Client: The surface my nanobody covers on KefG, a bacterial ancillary protein of the glutathione-regulated potassium-efflux system, takes in a strand, neighbouring helices and adjoining loops.

The target is: MSFVLVVFVHPAVRRSRLNRSLRDAVRDLEGVRVHDLYETYPDFFIDVAAEQAVLREAGALVVQHPIYWYSCPALLKEWFDLVWQQGFAFGPGERALAGKPWVSAVSTGSQPGAYHPEGLHRFTLEEILRPFEATARLCGMTWQDPFVTHDAVGVSAEVVREIGQAYRRRLEALRDALKGP

The starting binder is: QVQLVESGGGLVQAGGSLRLSCAASERISDLFAMGWFRQAPGKEREFVAAIYIGEGYTDYADSVKGRFTISRDNNKNTISLQMNSLKPEDTAVYYCAAQSVRVYSRSKLDYEHWGQGTQVTVSS

This is the structural model for those sequences.
Amino acid sequence: MSFVLVVFVHPAVRRSRLNRSLRDAVRDLEGVRVHDLYETYPDFFIDVAAEQAVLREAGALVVQHPIYWYSCPALLKEWFDLVWQQGFAFGPGERALAGKPWVSAVSTGSQPGAYHPEGLHRFTLEEILRPFEATARLCGMTWQDPFVTHDAVGVSAEVVREIGQAYRRRLEALRDALKGP
Amino acid sequence: QVQLVESGGGLVQAGGSLRLSCAASERISDLFAMGWFRQAPGKEREFVAAIYIGEGYTDYADSVKGRFTISRDNNKNTISLQMNSLKPEDTAVYYCAAQSVRVYSRSKLDYEHWGQGTQVTVSS
Repeated sequence: MSFVLVVFVHPAVRRSRLNRSLRDAVRDLEGVRVHDLYETYPDFFIDVAAEQAVLREAGALVVQHPIYWYSCPALLKEWFDLVWQQGFAFGPGERALAGKPWVSAVSTGSQPGAYHPEGLHRFTLEEILRPFEATARLCGMTWQDPFVTHDAVGVSAEVVREIGQAYRRRLEALRDALKGP
Repeated sequence: QVQLVESGGGLVQAGGSLRLSCAASERISDLFAMGWFRQAPGKEREFVAAIYIGEGYTDYADSVKGRFTISRDNNKNTISLQMNSLKPEDTAVYYCAAQSVRVYSRSKLDYEHWGQGTQVTVSS
């Protein structure tokens, strides 16, 4: 009944072999459900009640997206703004996400050294992901170590497949933790 | 199959230093990353440091930045962890870990190969 929800957020999925392959590597896993936001809401008209219902049912959240402008694609932000309401996600009330793990699965177009005080981006990826960690913690969720890939355009097909297998193993472990001992 | 063997653990006074080493059974140039995790009694195994072999990029947990330094020795097929300014809260079993997949992660779940661990005890 409980499952790992992968919220997949990519506005140009056919242009991202890596992100598409990661999604496809876990799409057939029992106990994993992939929810493609841009496929579902290409017009940004989000069905809040439906999104809240699936979030209630999910046991863990994986938020998969590229890093765009040190953050995320616009639809993910809209989804948080509309769906993660007081009384549902945080504050007094249901707190439907409390206790659930959060894994950010992110990709960048840069080498990891660019995310350093002396690199192009000046800040570590950990620092860039801080708003997502803050969101998870406000909602009572358990922030897990992110699953990170760099230089998303430059990786070979063989490397992409290997990353997909690692992603699959990470999600299997997350799913199995929902069943408990 | 990659085998990892840690050495260099022991007892040290607070403020002291210790150097851990990890020998790999395969050439470390065939690996993507190697690193150190630690586990204190009653706690989860936590990330300490990693080195990304081809790139030379290093990553450290916030709790050890500025005190610990991870490095590799190409001639001996080893990595080392220099631990300075040790504190009682650094007391743990330290594990060497490795992965061959191009994922930049602090998660133990993304590391494929593990040593058996070496005890570090920091007395106050």

Consultant: Every structure and binding effect here is predicted, and none is measured. Numbering runs sequentially along each chain, without an antibody scheme. Each step mutates the parent, meaning the best design so far.

Client: Does S107I, in the binder's CDR3 loop, improve complementarity at the interface?

Consultant: No, predicted binding worsens. The serine rests against target D145, whereas the isoleucine variant has no reliable placement. A branched hydrocarbon may suit this charged neighbourhood poorly.

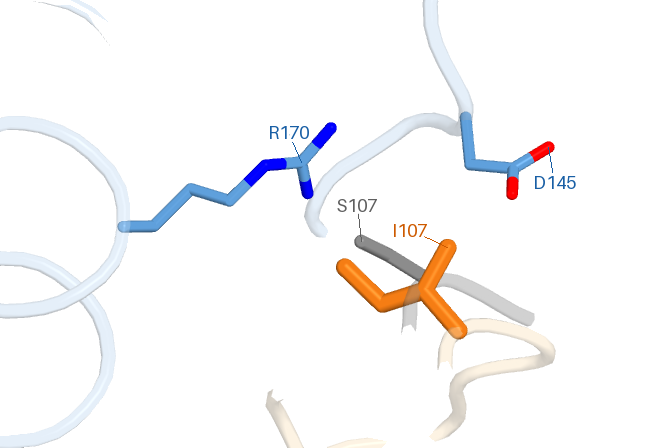
S107I near target D145 and R170, with the old side chain gray, the new one orange and target residues blue. Dashes in these pictures mark polar contacts in a single prediction; only those that persist from model to model count as bonds in the text.

Client: Would V103L, also in CDR3, hurt the binder's grip?

Consultant: No, binding is expected to hold steady. Valine touches target F147 and I163, while leucine keeps only F147. Other losses include binder Y104's backbone hydrogen bond to target V148, so the contacts don't explain the tie. The parent stays.

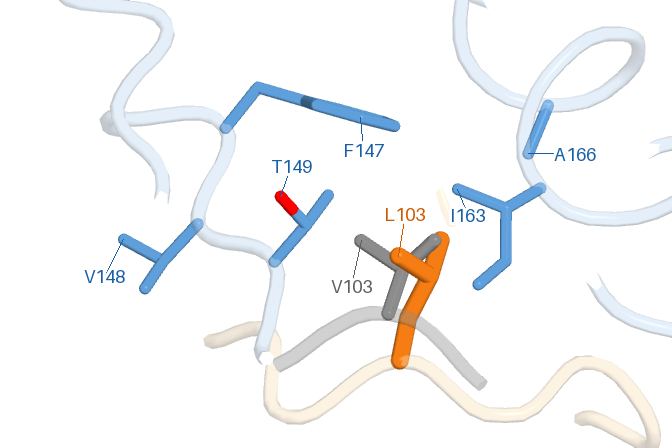
V103L beside target F147 and I163.

Client: Suppose I claim that R106I, in CDR3, makes a better binder than the parent. Agree or disagree?

Consultant: Disagree; it is predicted to bind worse. Arginine forms a salt bridge with target E126 and lies against target D145. Isoleucine cannot pair with either acid, which may be why its binding position is uncertain.

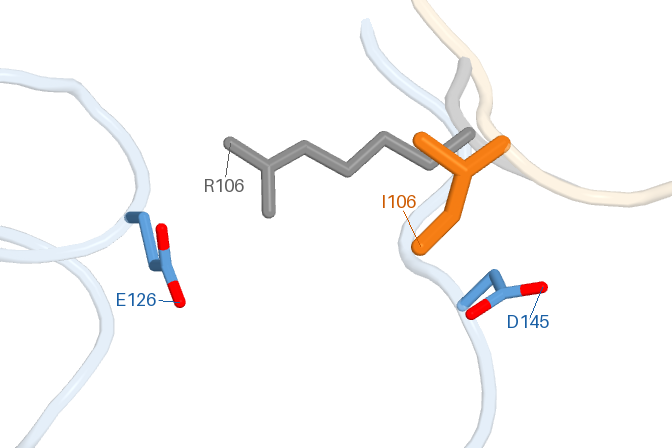
R106I with target E126 and D145.

Client: Does V103M improve the fit to the target?

Consultant: No, computed binding worsens sharply. Valine's contacts with target F147 and I163 give way to an unresolved complex. Since leucine is tolerated, this hydrophobic patch may prefer a compact, branched side chain to a long, flexible one.

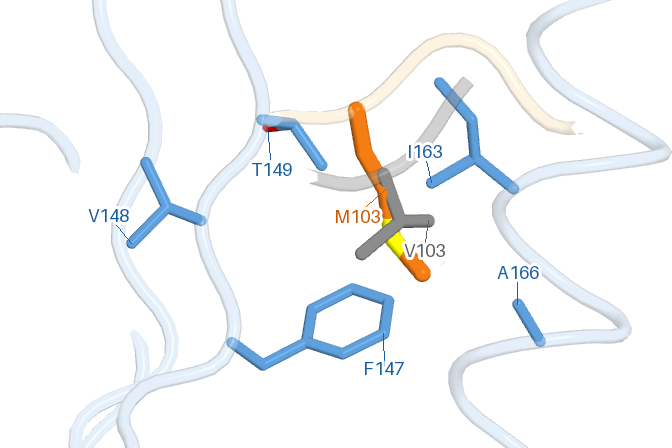
V103M beside target F147 and I163.

Client: Would E55Y in CDR2, together with R106S, hurt the grip?

Consultant: Yes, it is predicted to weaken binding greatly. In the parent, E55 touches target P112 and R106 pairs with target E126; the variant cannot be placed with confidence. Losing the arginine is a plausible cause, but the mutations' effects cannot be separated here.

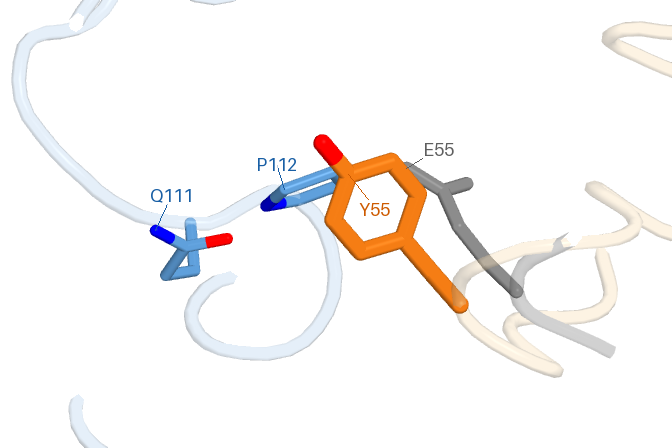
E55Y near target Q111 and P112.

Client: My claim is that Y104W, in CDR3, beats the parent. Do you agree?

Consultant: I agree, it is predicted to bind better, and it becomes the parent. Tryptophan keeps tyrosine's packing against target P112 and V148, and the backbone hydrogen bond to that valine. It loses target H150, and binder E55 and Y57 leave target P112, so the contacts don't account for the gain.

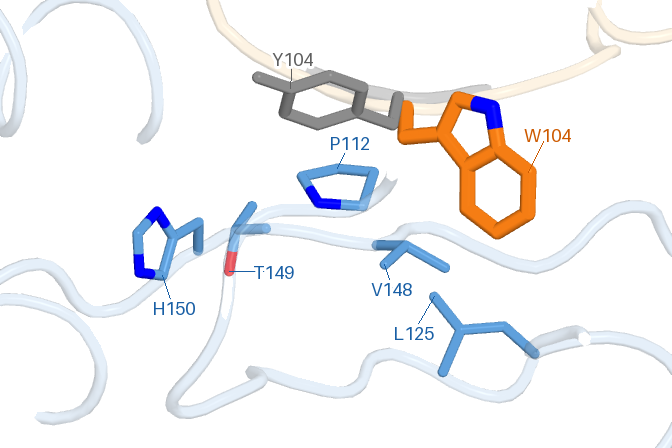
Y104W among target P112, V148 and H150.

Client: Does reverting with W104Y, while adding E112R in CDR3, improve complementarity?

Consultant: Yes, modelled binding improves, and this is the new parent. Tyrosine retains tryptophan's contacts, binder V103 gains target I163, and binder S107 eases away from target D145. This design differs from the start only by E112R, so that mutation earns the gain over the start. Yet it trades a salt bridge with target R169 for packing against that same, like-charged residue. Arginines can stack, but that explanation is only an inference.

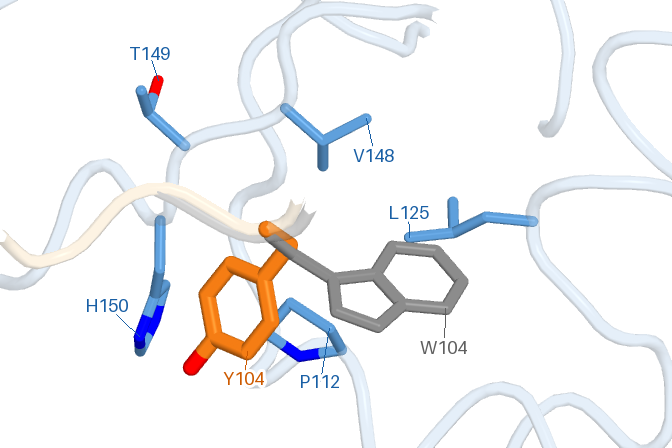
W104Y among target P112, V148 and H150.

Client: Would S107T with L109A, both in CDR3, loosen the binder's hold?

Consultant: Yes, predicted binding is far weaker. Both original residues only graze the target. Threonine gains a hydrogen bond to target R170, but binder S105 loses its own, alanine makes no lasting contact, and binder V103 leaves target I163. Neither mutation can be blamed alone.

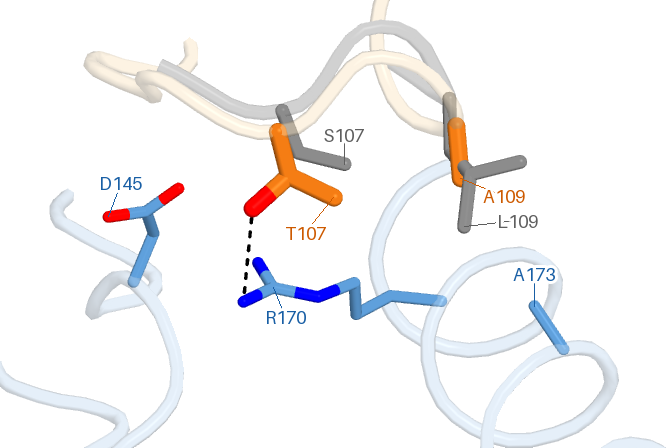
S107T and L109A near target D145, R170 and A173.

Client: I propose that Y104F with S105I, in CDR3, outdoes the parent. Agree or disagree?

Consultant: Disagree; it is computed to bind far worse, with no dependable arrangement on the target. In the parent, Y104 lies against target P112 and V148, and S105 hydrogen-bonds to target R170. Each mutation removes a hydroxyl, and which matters more is unclear.

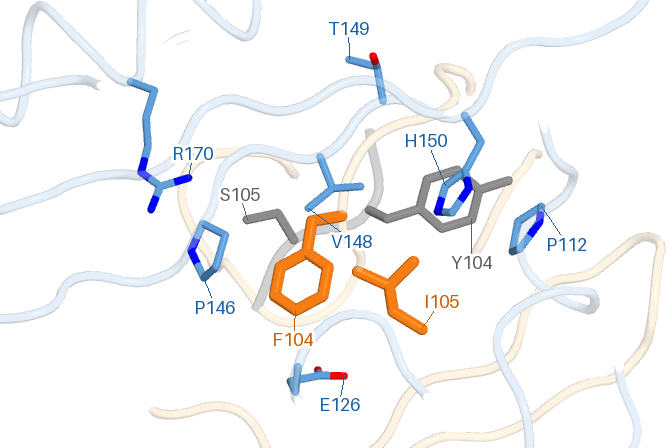
Y104F and S105I with target P112, V148 and R170.

Client: Does D110G, in CDR3, make the interface more complementary?

Consultant: No, predicted binding falls steeply. Aspartate makes a salt bridge with target R170, and with glycine the binder's position becomes doubtful. The lost charge pair probably matters, and glycine may also make the loop floppier.

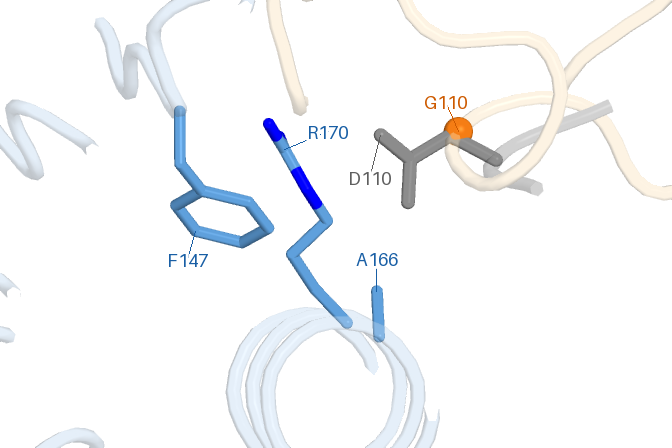
D110G near target F147, A166 and R170.

Client: Would S107D hurt the grip?

Consultant: Yes, it is expected to weaken binding. Where serine only brushes target D145 and R170, aspartate forms a salt bridge with the arginine but also sits close to the acid. That repulsion, and the loss of binder S105's hydrogen bond to target R170, may outweigh the new pairing.

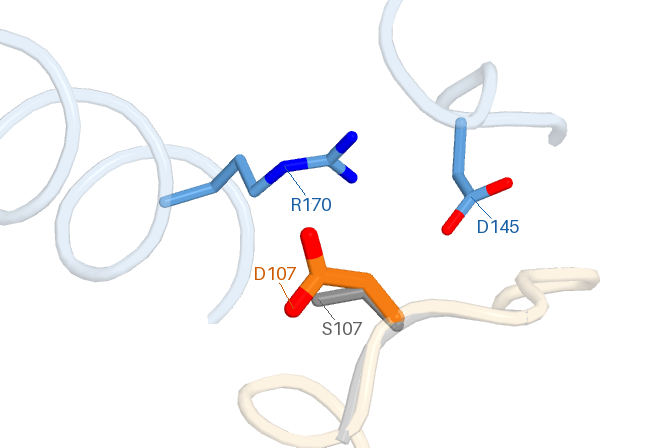
S107D beside target D145 and R170.

Client: Say I claim Y104F with D110K is better than the parent. Would you agree?

Consultant: No; it is predicted to bind far worse. The parent's Y104 sits on target V148 and its D110 pairs with target R170, but the variant finds no convincing placement. Lysine would plausibly repel that arginine, though phenylalanine's share remains unknown.

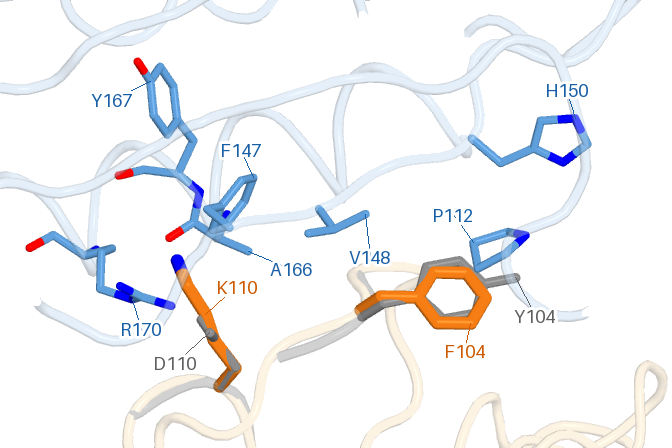
Y104F and D110K laid onto the earlier design's pose, near target P112, V148 and R170.

Client: Does Y57F, in CDR2, improve complementarity?

Consultant: No, computed binding is essentially unchanged. Tyrosine touches target G113, and phenylalanine touches both that residue and target P112. The hydroxyl seems dispensable, but the parent keeps its tyrosine.

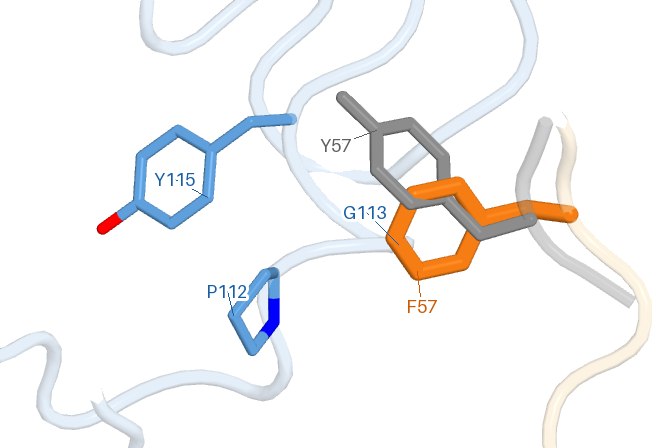
Y57F near target P112, G113 and Y115.

Client: Would R102Q, in CDR3, weaken the hold?

Consultant: No, predicted binding holds steady. Both side chains lie against target V159, suggesting that the charge matters little here. Binder L109 gains contact with target R170 as binder S105 loses its hydrogen bond there. The parent is unchanged.

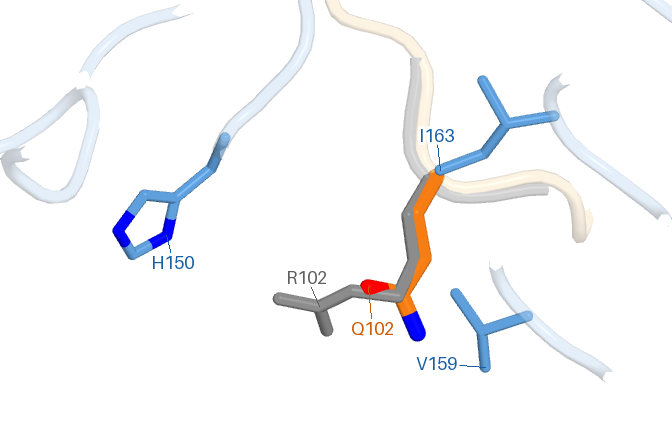
R102Q with target H150, V159 and I163.

Client: Here is a claim: E55S with S107Q makes a better binder. Agree or disagree?

Consultant: Disagree; modelled binding is worse. Glutamine goes beyond serine's light touch, hydrogen-bonding to target D145 and leaning on target R170, while binder position 55 nearly loses target Q111. The salt bridges from binder R106 and D110 also disappear, as does binder S105's hydrogen bond. Those losses may explain the result, but either mutation could cause them.

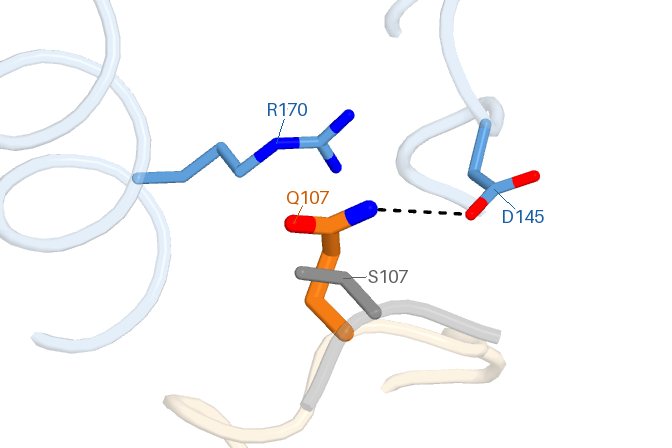
S107Q beside target D145 and R170.

Client: Does S107N improve the fit at the interface?

Consultant: Yes, predicted binding improves, and the variant becomes the parent. Asparagine turns serine's glancing contacts into packing against target D145 and R170, with a hydrogen bond to the aspartate and no losses elsewhere. A short, neutral amide seems to suit this spot between opposite charges.

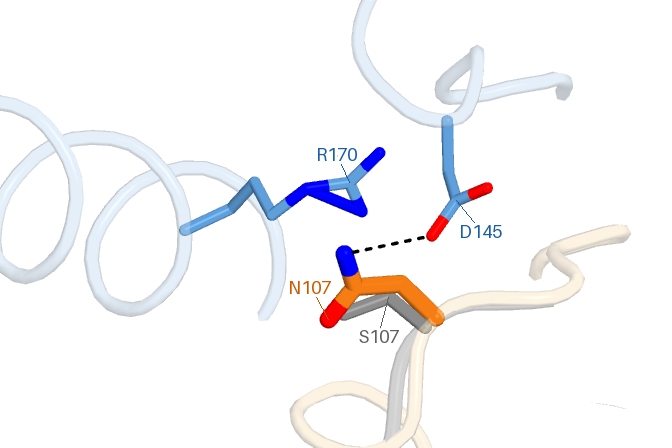
S107N beside target D145 and R170.

Client: Would D110T hurt the binder's grip?

Consultant: Yes, it is expected to weaken binding. The salt bridge to target R170 goes, and threonine makes no consistent contact. Binder S105 gains a hydrogen bond to the backbone of target P146, apparently too little to compensate.

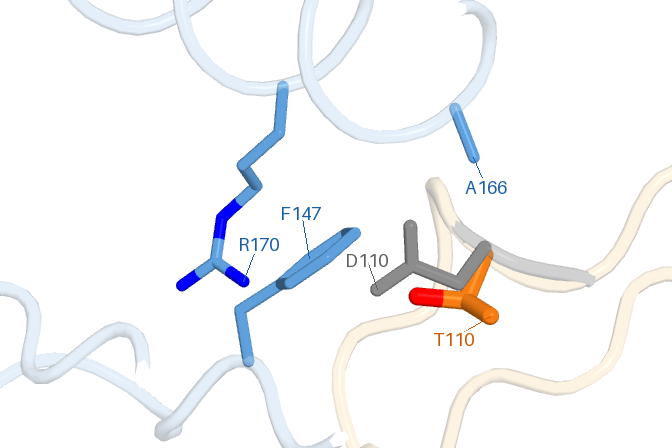
D110T near target F147, A166 and R170.

Client: Which design comes out best overall?

Consultant: The one carrying S107N and E112R, with the original tyrosine at position 104. It is predicted to bind far better than the start, and its interface is modelled with confidence.

Its sequence is: QVQLVESGGGLVQAGGSLRLSCAASERISDLFAMGWFRQAPGKEREFVAAIYIGEGYTDYADSVKGRFTISRDNNKNTISLQMNSLKPEDTAVYYCAAQSVRVYSRNKLDYRHWGQGTQVTVSS

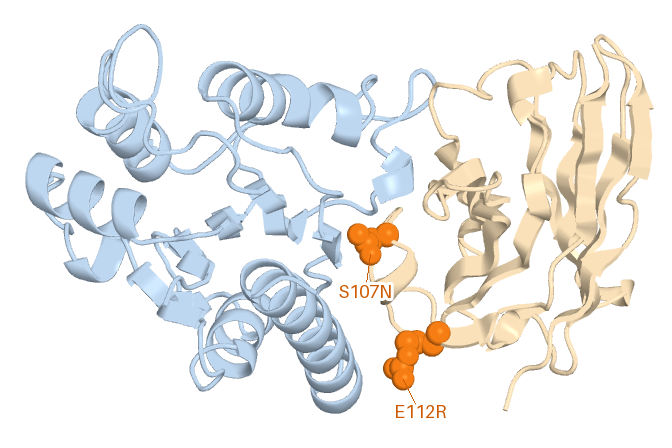
The whole final complex, with the target pale blue, the binder pale orange and the S107N and E112R side chains as orange spheres.

Client: So what does this target want from a binder?

Consultant: The predictions favor an interface carried mainly by CDR3. At its centre, a branched hydrophobic residue at binder position 103 covers target F147 and I163. An aromatic residue at 104, tyrosine or tryptophan, lies against target P112 and V148 while its backbone bonds to the target strand.

Around that centre, they favor arginine at binder position 106 for target E126, aspartate at 110 for target R170, and asparagine at 107 between target D145 and R170. They also prefer arginine to glutamate at binder position 112, beside target R169, which charge alone would not suggest. Binder positions 57 and 102 are more forgiving, accepting phenylalanine and glutamine respectively.

In the binder, the predictions argue against methionine at 103, isoleucine or aspartate at 107, and gaining a local contact at the cost of the salt bridges from 106 and 110.